A binder for this site on YgiN, a quinol monooxygenase from Eubacteriales, had to solve a problem of mixed chemistry. The target's strands presented aromatic and aliphatic side chains beside charged ones, with a strongly acidic loop nearby, so the binder needed to cover greasy surface without leaving charges buried and unpaired. All structures and binding effects described here were computed, and none was measured.

The target sequence was: MEKGSIVNNVTYTMKPGKRADFLREMRESGLLEAVRSEEGCLLYAYFIPEEDDGNLFLLEKWRDKECLSGHVANPNMAKVKAVKAKYIEETVVEKFFV

The starting design, an 87-residue minibinder, was: SEAEQREEIREILREAMAVRNALLERSGIKRRRIRGLRLLPDEPYDLANLRRILREPLAFLRRLLEGPEVSRWRPPGEGDDEEAAAS

In the starting model, the binder's first helix lay against target Phe47 and Phe57 and formed salt bridges with target Glu50 and Glu94. A long loop followed, hydrogen bonding through its backbone to target Ile48 and Glu50. The second helix covered target Leu43 and the strand from Phe96 to Val98, and the binder's tail reached target Val72 and Met77. A script chose the substitutions, all in the binder, and each trial was compared with the working design, the best one up to that point.

The first trial made E43P, whose predicted effect on binding was about nil. Binder Glu43, in the long loop, had formed a salt bridge with target Arg36, whereas proline only grazed target Arg27. Elsewhere, binder Ile53 and Pro57 gained contact with target Lys61, while binder Arg38 lost its packing against target Ile48. The salt bridge was apparently either worth little or offset by these adjustments, and the starting design stayed in place.

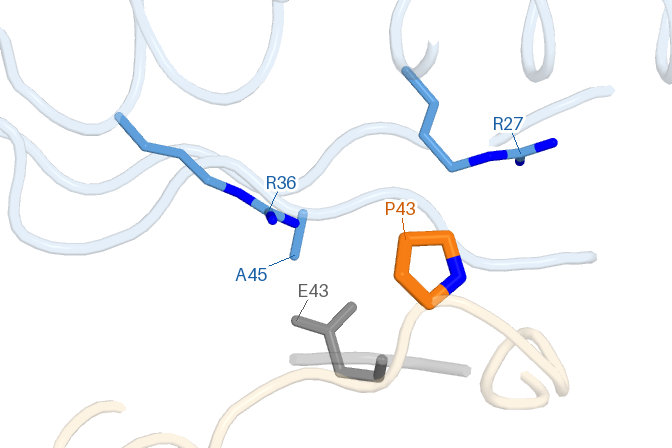
E43P is shown with the old side chain in gray, the new one in orange, and target Arg27, Arg36 and Ala45 in blue. In every panel, a dashed line is a polar contact in that particular model; the text goes by what most predictions agree on, which may be fewer bonds.

With R31E, the binder was predicted to perform much like the working design. Arg31, in the same loop, had rested against target Val92 and paired with target Glu94; glutamate held no lasting contact. Binder Arg32 took over the Val92 contact but gave up its salt bridge to target Asp53. The charge reversal may have been tolerated because a loop can rearrange and let a neighbor fill in. It was not kept.

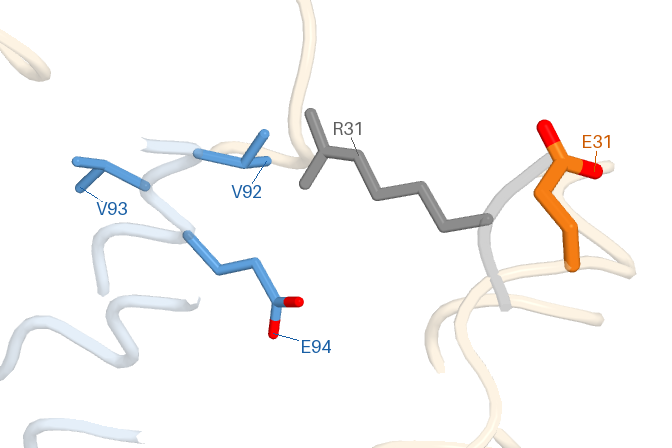
R31E is shown with target Val92, Val93 and Glu94.

Predicted binding after A86M was essentially the same. Ala86, near the end of the binder's tail, already touched target Val72 and Met77, and methionine touched the same residues. The longer hydrophobic side chain found no new partner, which probably explained the lack of benefit. Alanine stayed.

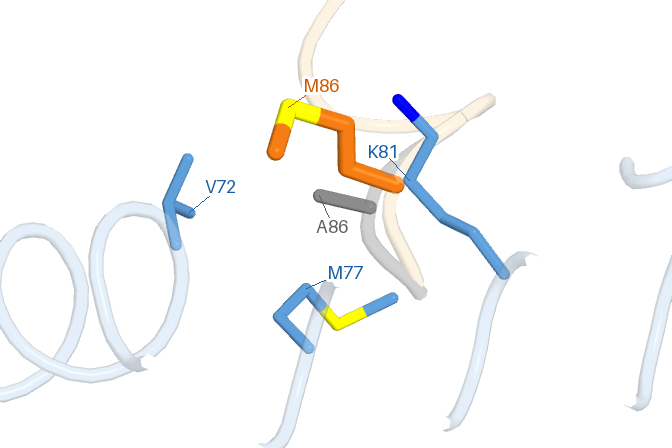
A86M is shown with target Val72, Met77 and Lys81.

The next trial combined E43Q and W73Y, and the modelled grip on the target tightened. Gln43 gave up the salt bridge to target Arg36 and only brushed target Leu23, Arg27, Leu32 and Tyr46. In the tail, Trp73 had lain against target Phe96, whereas Tyr73 made a backbone hydrogen bond with target Thr91. The binder also shifted on the target. Its Leu40 reached target Phe47, and its Pro44 met target Leu32 and hydrogen bonded through the backbone to Arg36, while binder Tyr45 lost its contacts with target Arg36, Leu43 and Tyr44.

The gain may have come from this reseating more than from either new side chain, and neither substitution could be credited alone. Both were carried forward into the working design.

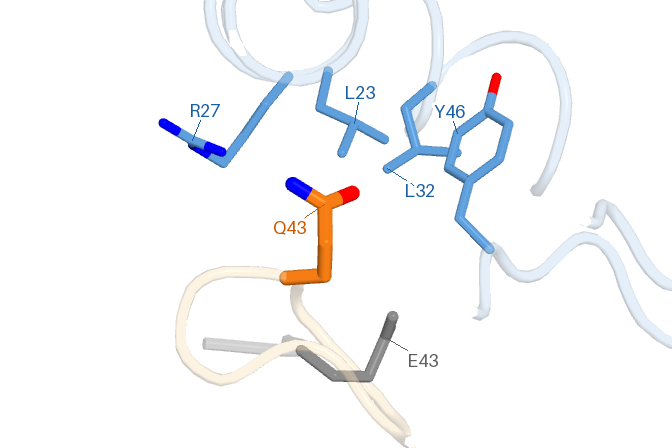
E43Q is shown with target Leu23, Arg27, Leu32 and Tyr46, with the old binder laid onto the new pose.

For R20K, the predicted effect on binding was unfavorable. Arg20, in the first helix, formed a salt bridge with target Glu94, and lysine formed one too. However, binder Met17 lost target Phe57 and binder Val70 lost target Glu94, despite new contacts with Glu94 from binder Arg31 and Pro68. Positive charge alone was evidently insufficient. Arginine's longer reach and flat guanidinium group may have held the helix in a better position, and it was retained.

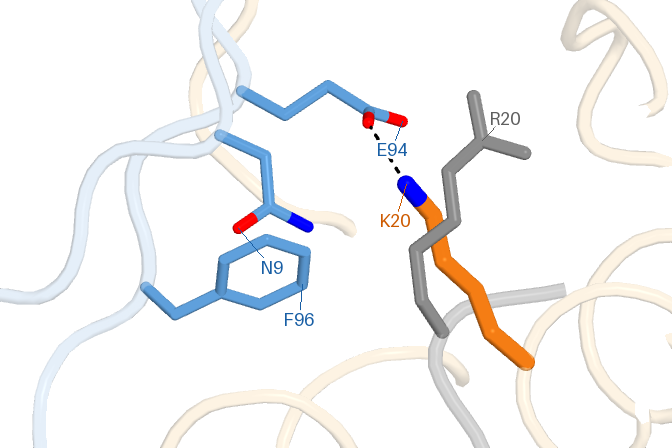
R20K is shown with target Asn9, Glu94 and Phe96.

When E66L was assessed, the binder came out about level with the working design in the prediction. Glu66, in the second helix, had paired with target Lys65 and leaned on target Phe97. Leucine kept only the Phe97 contact, while binder Ala86 gained contacts with target His71 and Met77. A hydrophobic side chain thus seemed to serve as well as the salt bridge, but no better, and it was not adopted.

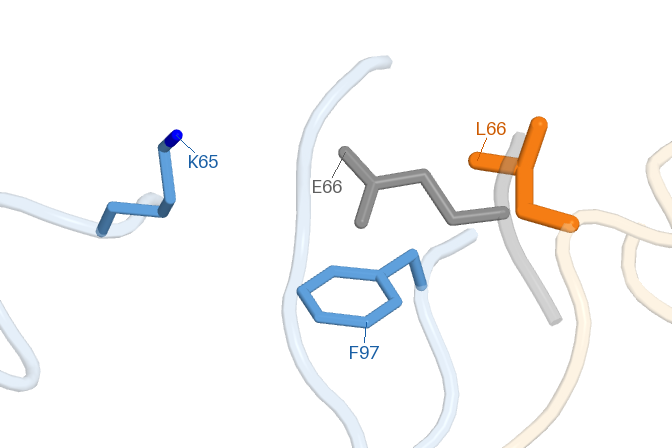
E66L is shown with target Lys65 and Phe97.

Binding after L39F was computed to be about the same. Leucine and phenylalanine at this loop position both sat against target Phe47. The ring added no partner, and small changes followed elsewhere, including the loss of binder Leu61's contact with target Phe96. Hydrophobic cover of Phe47 appeared to be enough here, with no reward for an aromatic pairing. Leucine remained.

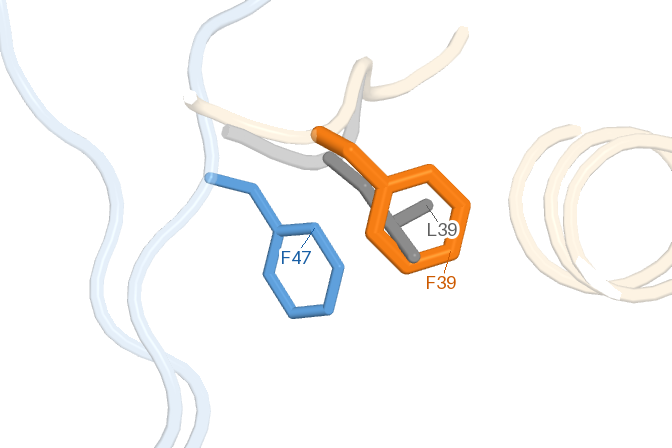
L39F is shown with target Phe47.

The R20H variant's predicted grip on the target loosened. Histidine, shorter than arginine and mostly uncharged at neutral pH, made a hydrogen bond to target Glu94 in place of the salt bridge. As with lysine, binder Met17 came away from target Phe57; binder Leu23 also lost target Phe96. Both replacements had reached Glu94 and both had done worse, suggesting that the geometry of the arginine pairing mattered for the neighboring hydrophobic contacts. Arg20 stayed.

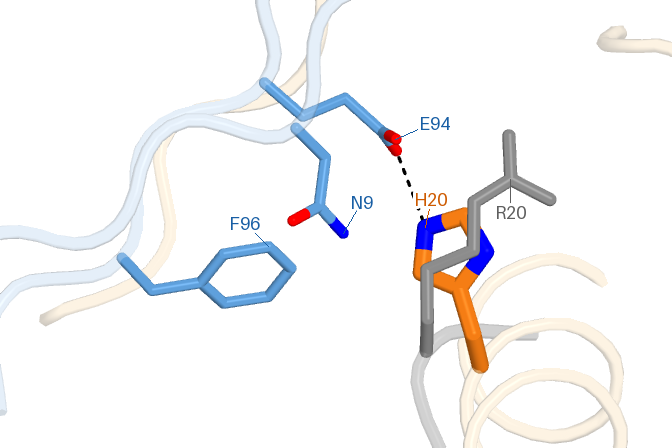
R20H is shown with target Asn9, Glu94 and Phe96.

Together, I34E and E56K had an unfavorable predicted effect. Ile34, in the long loop, had covered target Phe57. Glutamate still touched that ring, along with target Pro49, but brought a negative charge close to target Asp53. In the second helix, Glu56 had paired with target Lys61, and lysine made only glancing contact with Lys61 and Val98. Binder Met17 again lost target Phe57. Each substitution put like charges near one another, so either could have been responsible, and both were discarded.

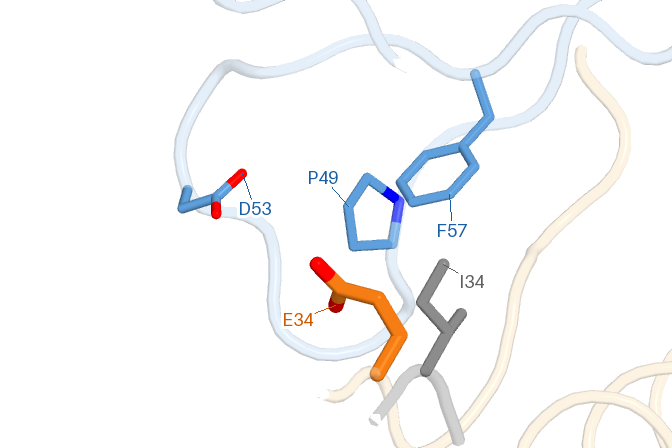
I34E is shown with target Pro49, Asp53 and Phe57.

With S71E and E83D, both in the tail, the binder was expected to perform about as the working design did. Position 71 kept its backbone hydrogen bond with target Val93, an interaction that needs no particular side chain. The shorter Asp83 lost the salt bridge that glutamate had made with target Lys95 and merely skimmed target Val72. That bridge seemed to contribute little, though the paired changes left room for compensation. Neither was kept.

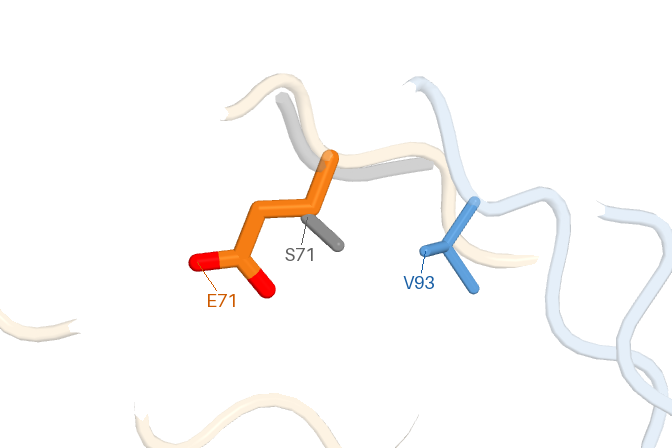
S71E is shown with target Val93.

Modelled binding after E56P was practically unchanged. Proline removed the salt bridge with target Lys61 and had no persistent contact of its own. The bridge therefore looked dispensable, which suggested that the previous trial's change at this position, E56K, had not been set back simply by losing it. Repulsion from Lys56 or the accompanying Glu34 remained the likelier causes. Glu56 was left in place.

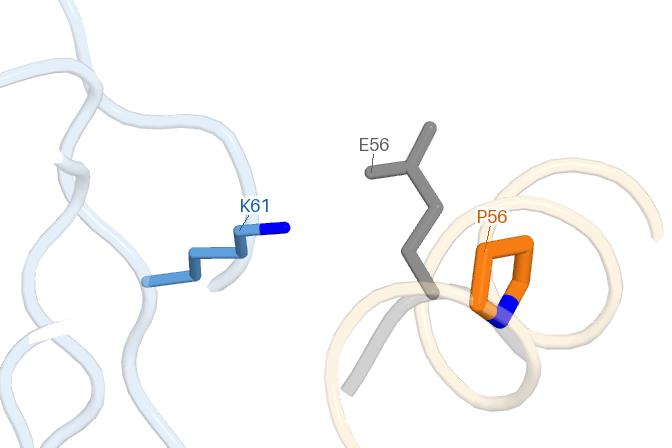
E56P is shown with target Lys61.

The predicted grip of the variant with Y45M and E66K neither tightened nor loosened appreciably. Tyr45, in the long loop, had touched target Ala45 and Phe47 and hydrogen bonded to the backbone of target Tyr46; methionine kept only Ala45. Lys66 lost both of glutamate's partners, target Lys65 and Phe97. Meanwhile, binder Gln43 picked up Ala45 and hydrogen bonds to target Arg36 and the Tyr46 backbone. Glutamine may thus have covered for the tyrosine. The working design stood.

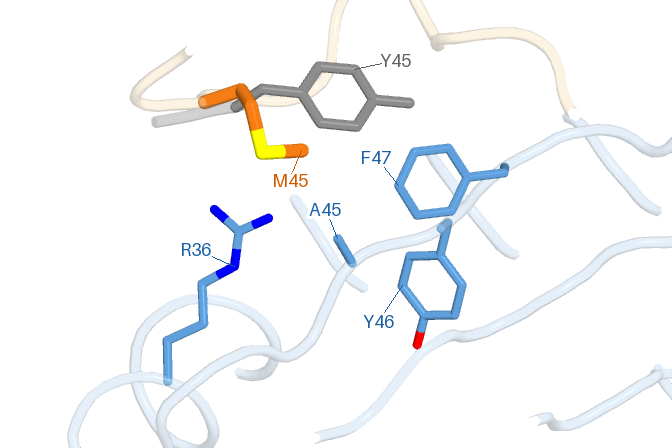
Y45M is shown with target Arg36, Ala45, Tyr46 and Phe47.

Y73R had next to no computed effect on binding. Tyrosine's backbone hydrogen bond with target Thr91 disappeared, and arginine settled on no target residue. This argued that the tyrosine ring and that bond were not needed to sustain the earlier gain, although it did not show whether removing tryptophan had helped. Tyr73 remained.

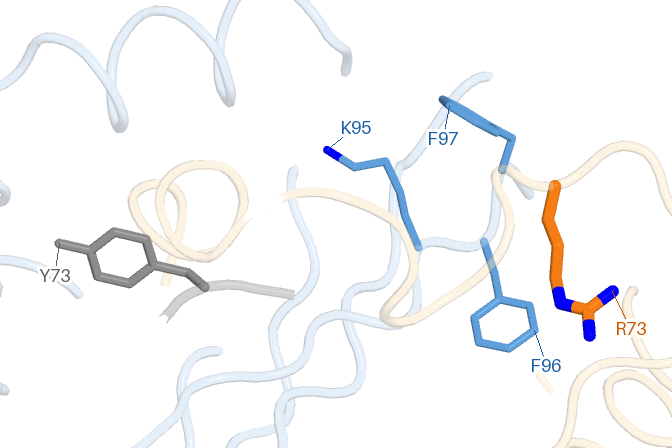
Y73R is shown with target Lys95, Phe96 and Phe97, with the old binder laid onto the new pose.

Assessed with L50I and L65Y, both in the second helix, the binder roughly matched the working design in predicted binding. Leu50 had nestled against target Leu43 and Phe47, whereas isoleucine only lightly met target Leu43 and Ala45. Tyr65 preserved the backbone hydrogen bond with target Phe97 but lost leucine's packing against Phe97 and Val98. The contacts did not explain why thinner packing at both positions cost so little. Neither change was carried forward.

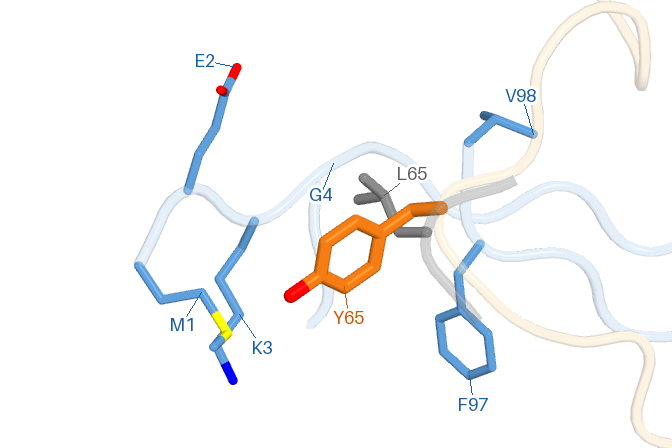
L65Y is shown with target Met1, Glu2, Lys3, Gly4, Phe97 and Val98.

Predicted binding after P57F was stronger. Pro57, in the second helix, had scarcely reached target Lys61, while phenylalanine extended across target Val7, Asn9 and Phe96. The binder shifted again: its Phe60 gained target Phe96, its Leu23 and Pro68 left that ring, and its Glu69 lost a backbone hydrogen bond with target Lys95. The large side chain probably covered strand surface that proline had left underused. Replacing proline also restored a backbone NH, which may have steadied the helix. P57F joined the working design.

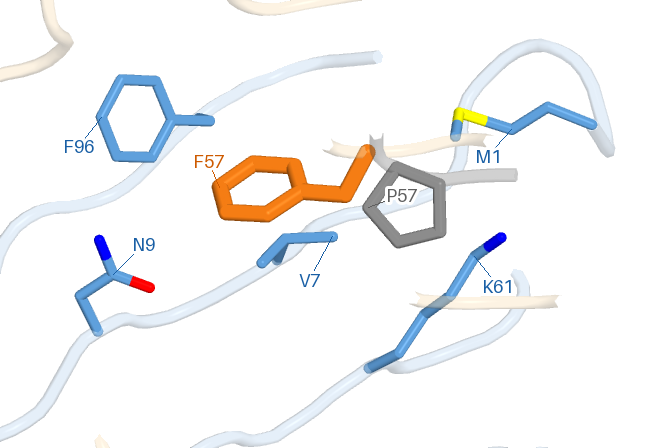
P57F is shown with target Met1, Val7, Asn9, Lys61 and Phe96.

With R14H, the modelled grip on the target stayed much as it was. Arg14, in the first helix, had lain against target Glu50 and formed a salt bridge with it, while histidine made only faint contact. Binder Phe57 additionally touched target Val98. Unlike Arg20, this arginine seemed replaceable, perhaps because the binder's long loop held Glu50 through the backbone anyway. The substitution was not adopted.

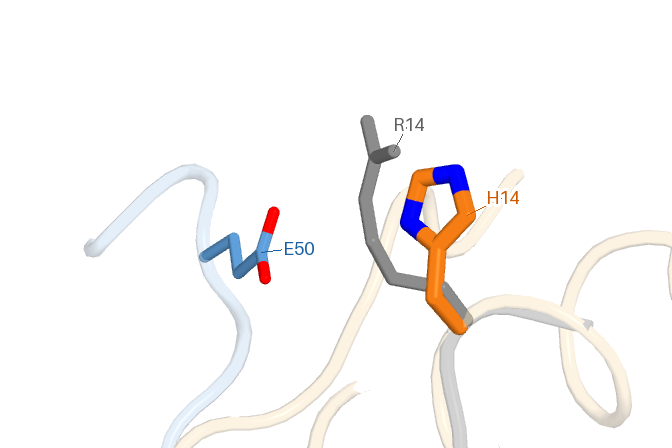
R14H is shown with target Glu50.

The best design overall carried E43Q, P57F and W73Y. It was predicted to bind better than the starting design, and its interface was modelled with confidence.

Its sequence was: SEAEQREEIREILREAMAVRNALLERSGIKRRRIRGLRLLPDQPYDLANLRRILREFLAFLRRLLEGPEVSRYRPPGEGDDEEAAAS

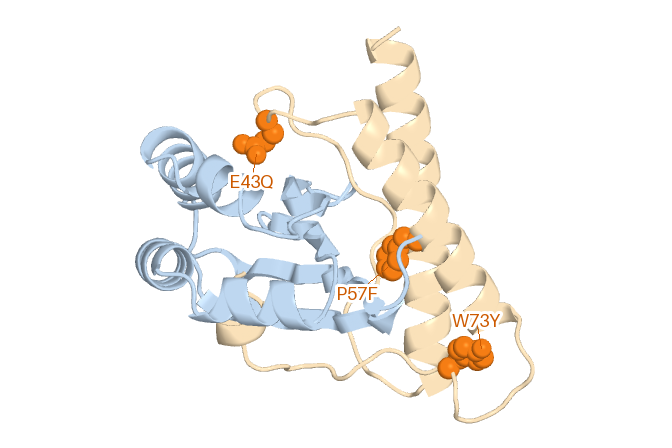
The whole final complex is shown with the target in pale blue, the binder in pale orange, and the side chains that differ from the start as orange spheres.

The predictions favored a binder that covered the target's strands with hydrophobic side chains. Phenylalanine at binder position 57, against target Val7, Asn9 and Phe96, was the only single substitution to improve predicted binding, and binder Phe60, Leu61 and Leu64 completed the cover of Phe96. Binder Leu13, Leu37, Leu39, Leu40, Tyr45 and Leu50 surrounded target Phe47, while binder Met17, Ile34 and Leu37 covered target Phe57. Every variant that fared worse had lost the Met17 contact, making it worth preserving, although Met17 itself was never varied. The backbone bonds from binder Gly36 and Arg38 to target Glu50 and Ile48 also persisted in the final model, untested by substitution.

Among the charged positions, the predictions most clearly favored arginine at binder position 20, facing target Glu94. The salt bridges from binder positions 14, 31, 43, 56, 66 and 83 could each be lost without a net predicted penalty. Gln43 and Tyr73 were favored as a pair, and extra bulk at positions 39 and 86 brought no benefit. The changes to avoid were lysine or histidine at position 20, and the combination of an acid at position 34, near target Asp53, with a base at position 56, near target Lys61.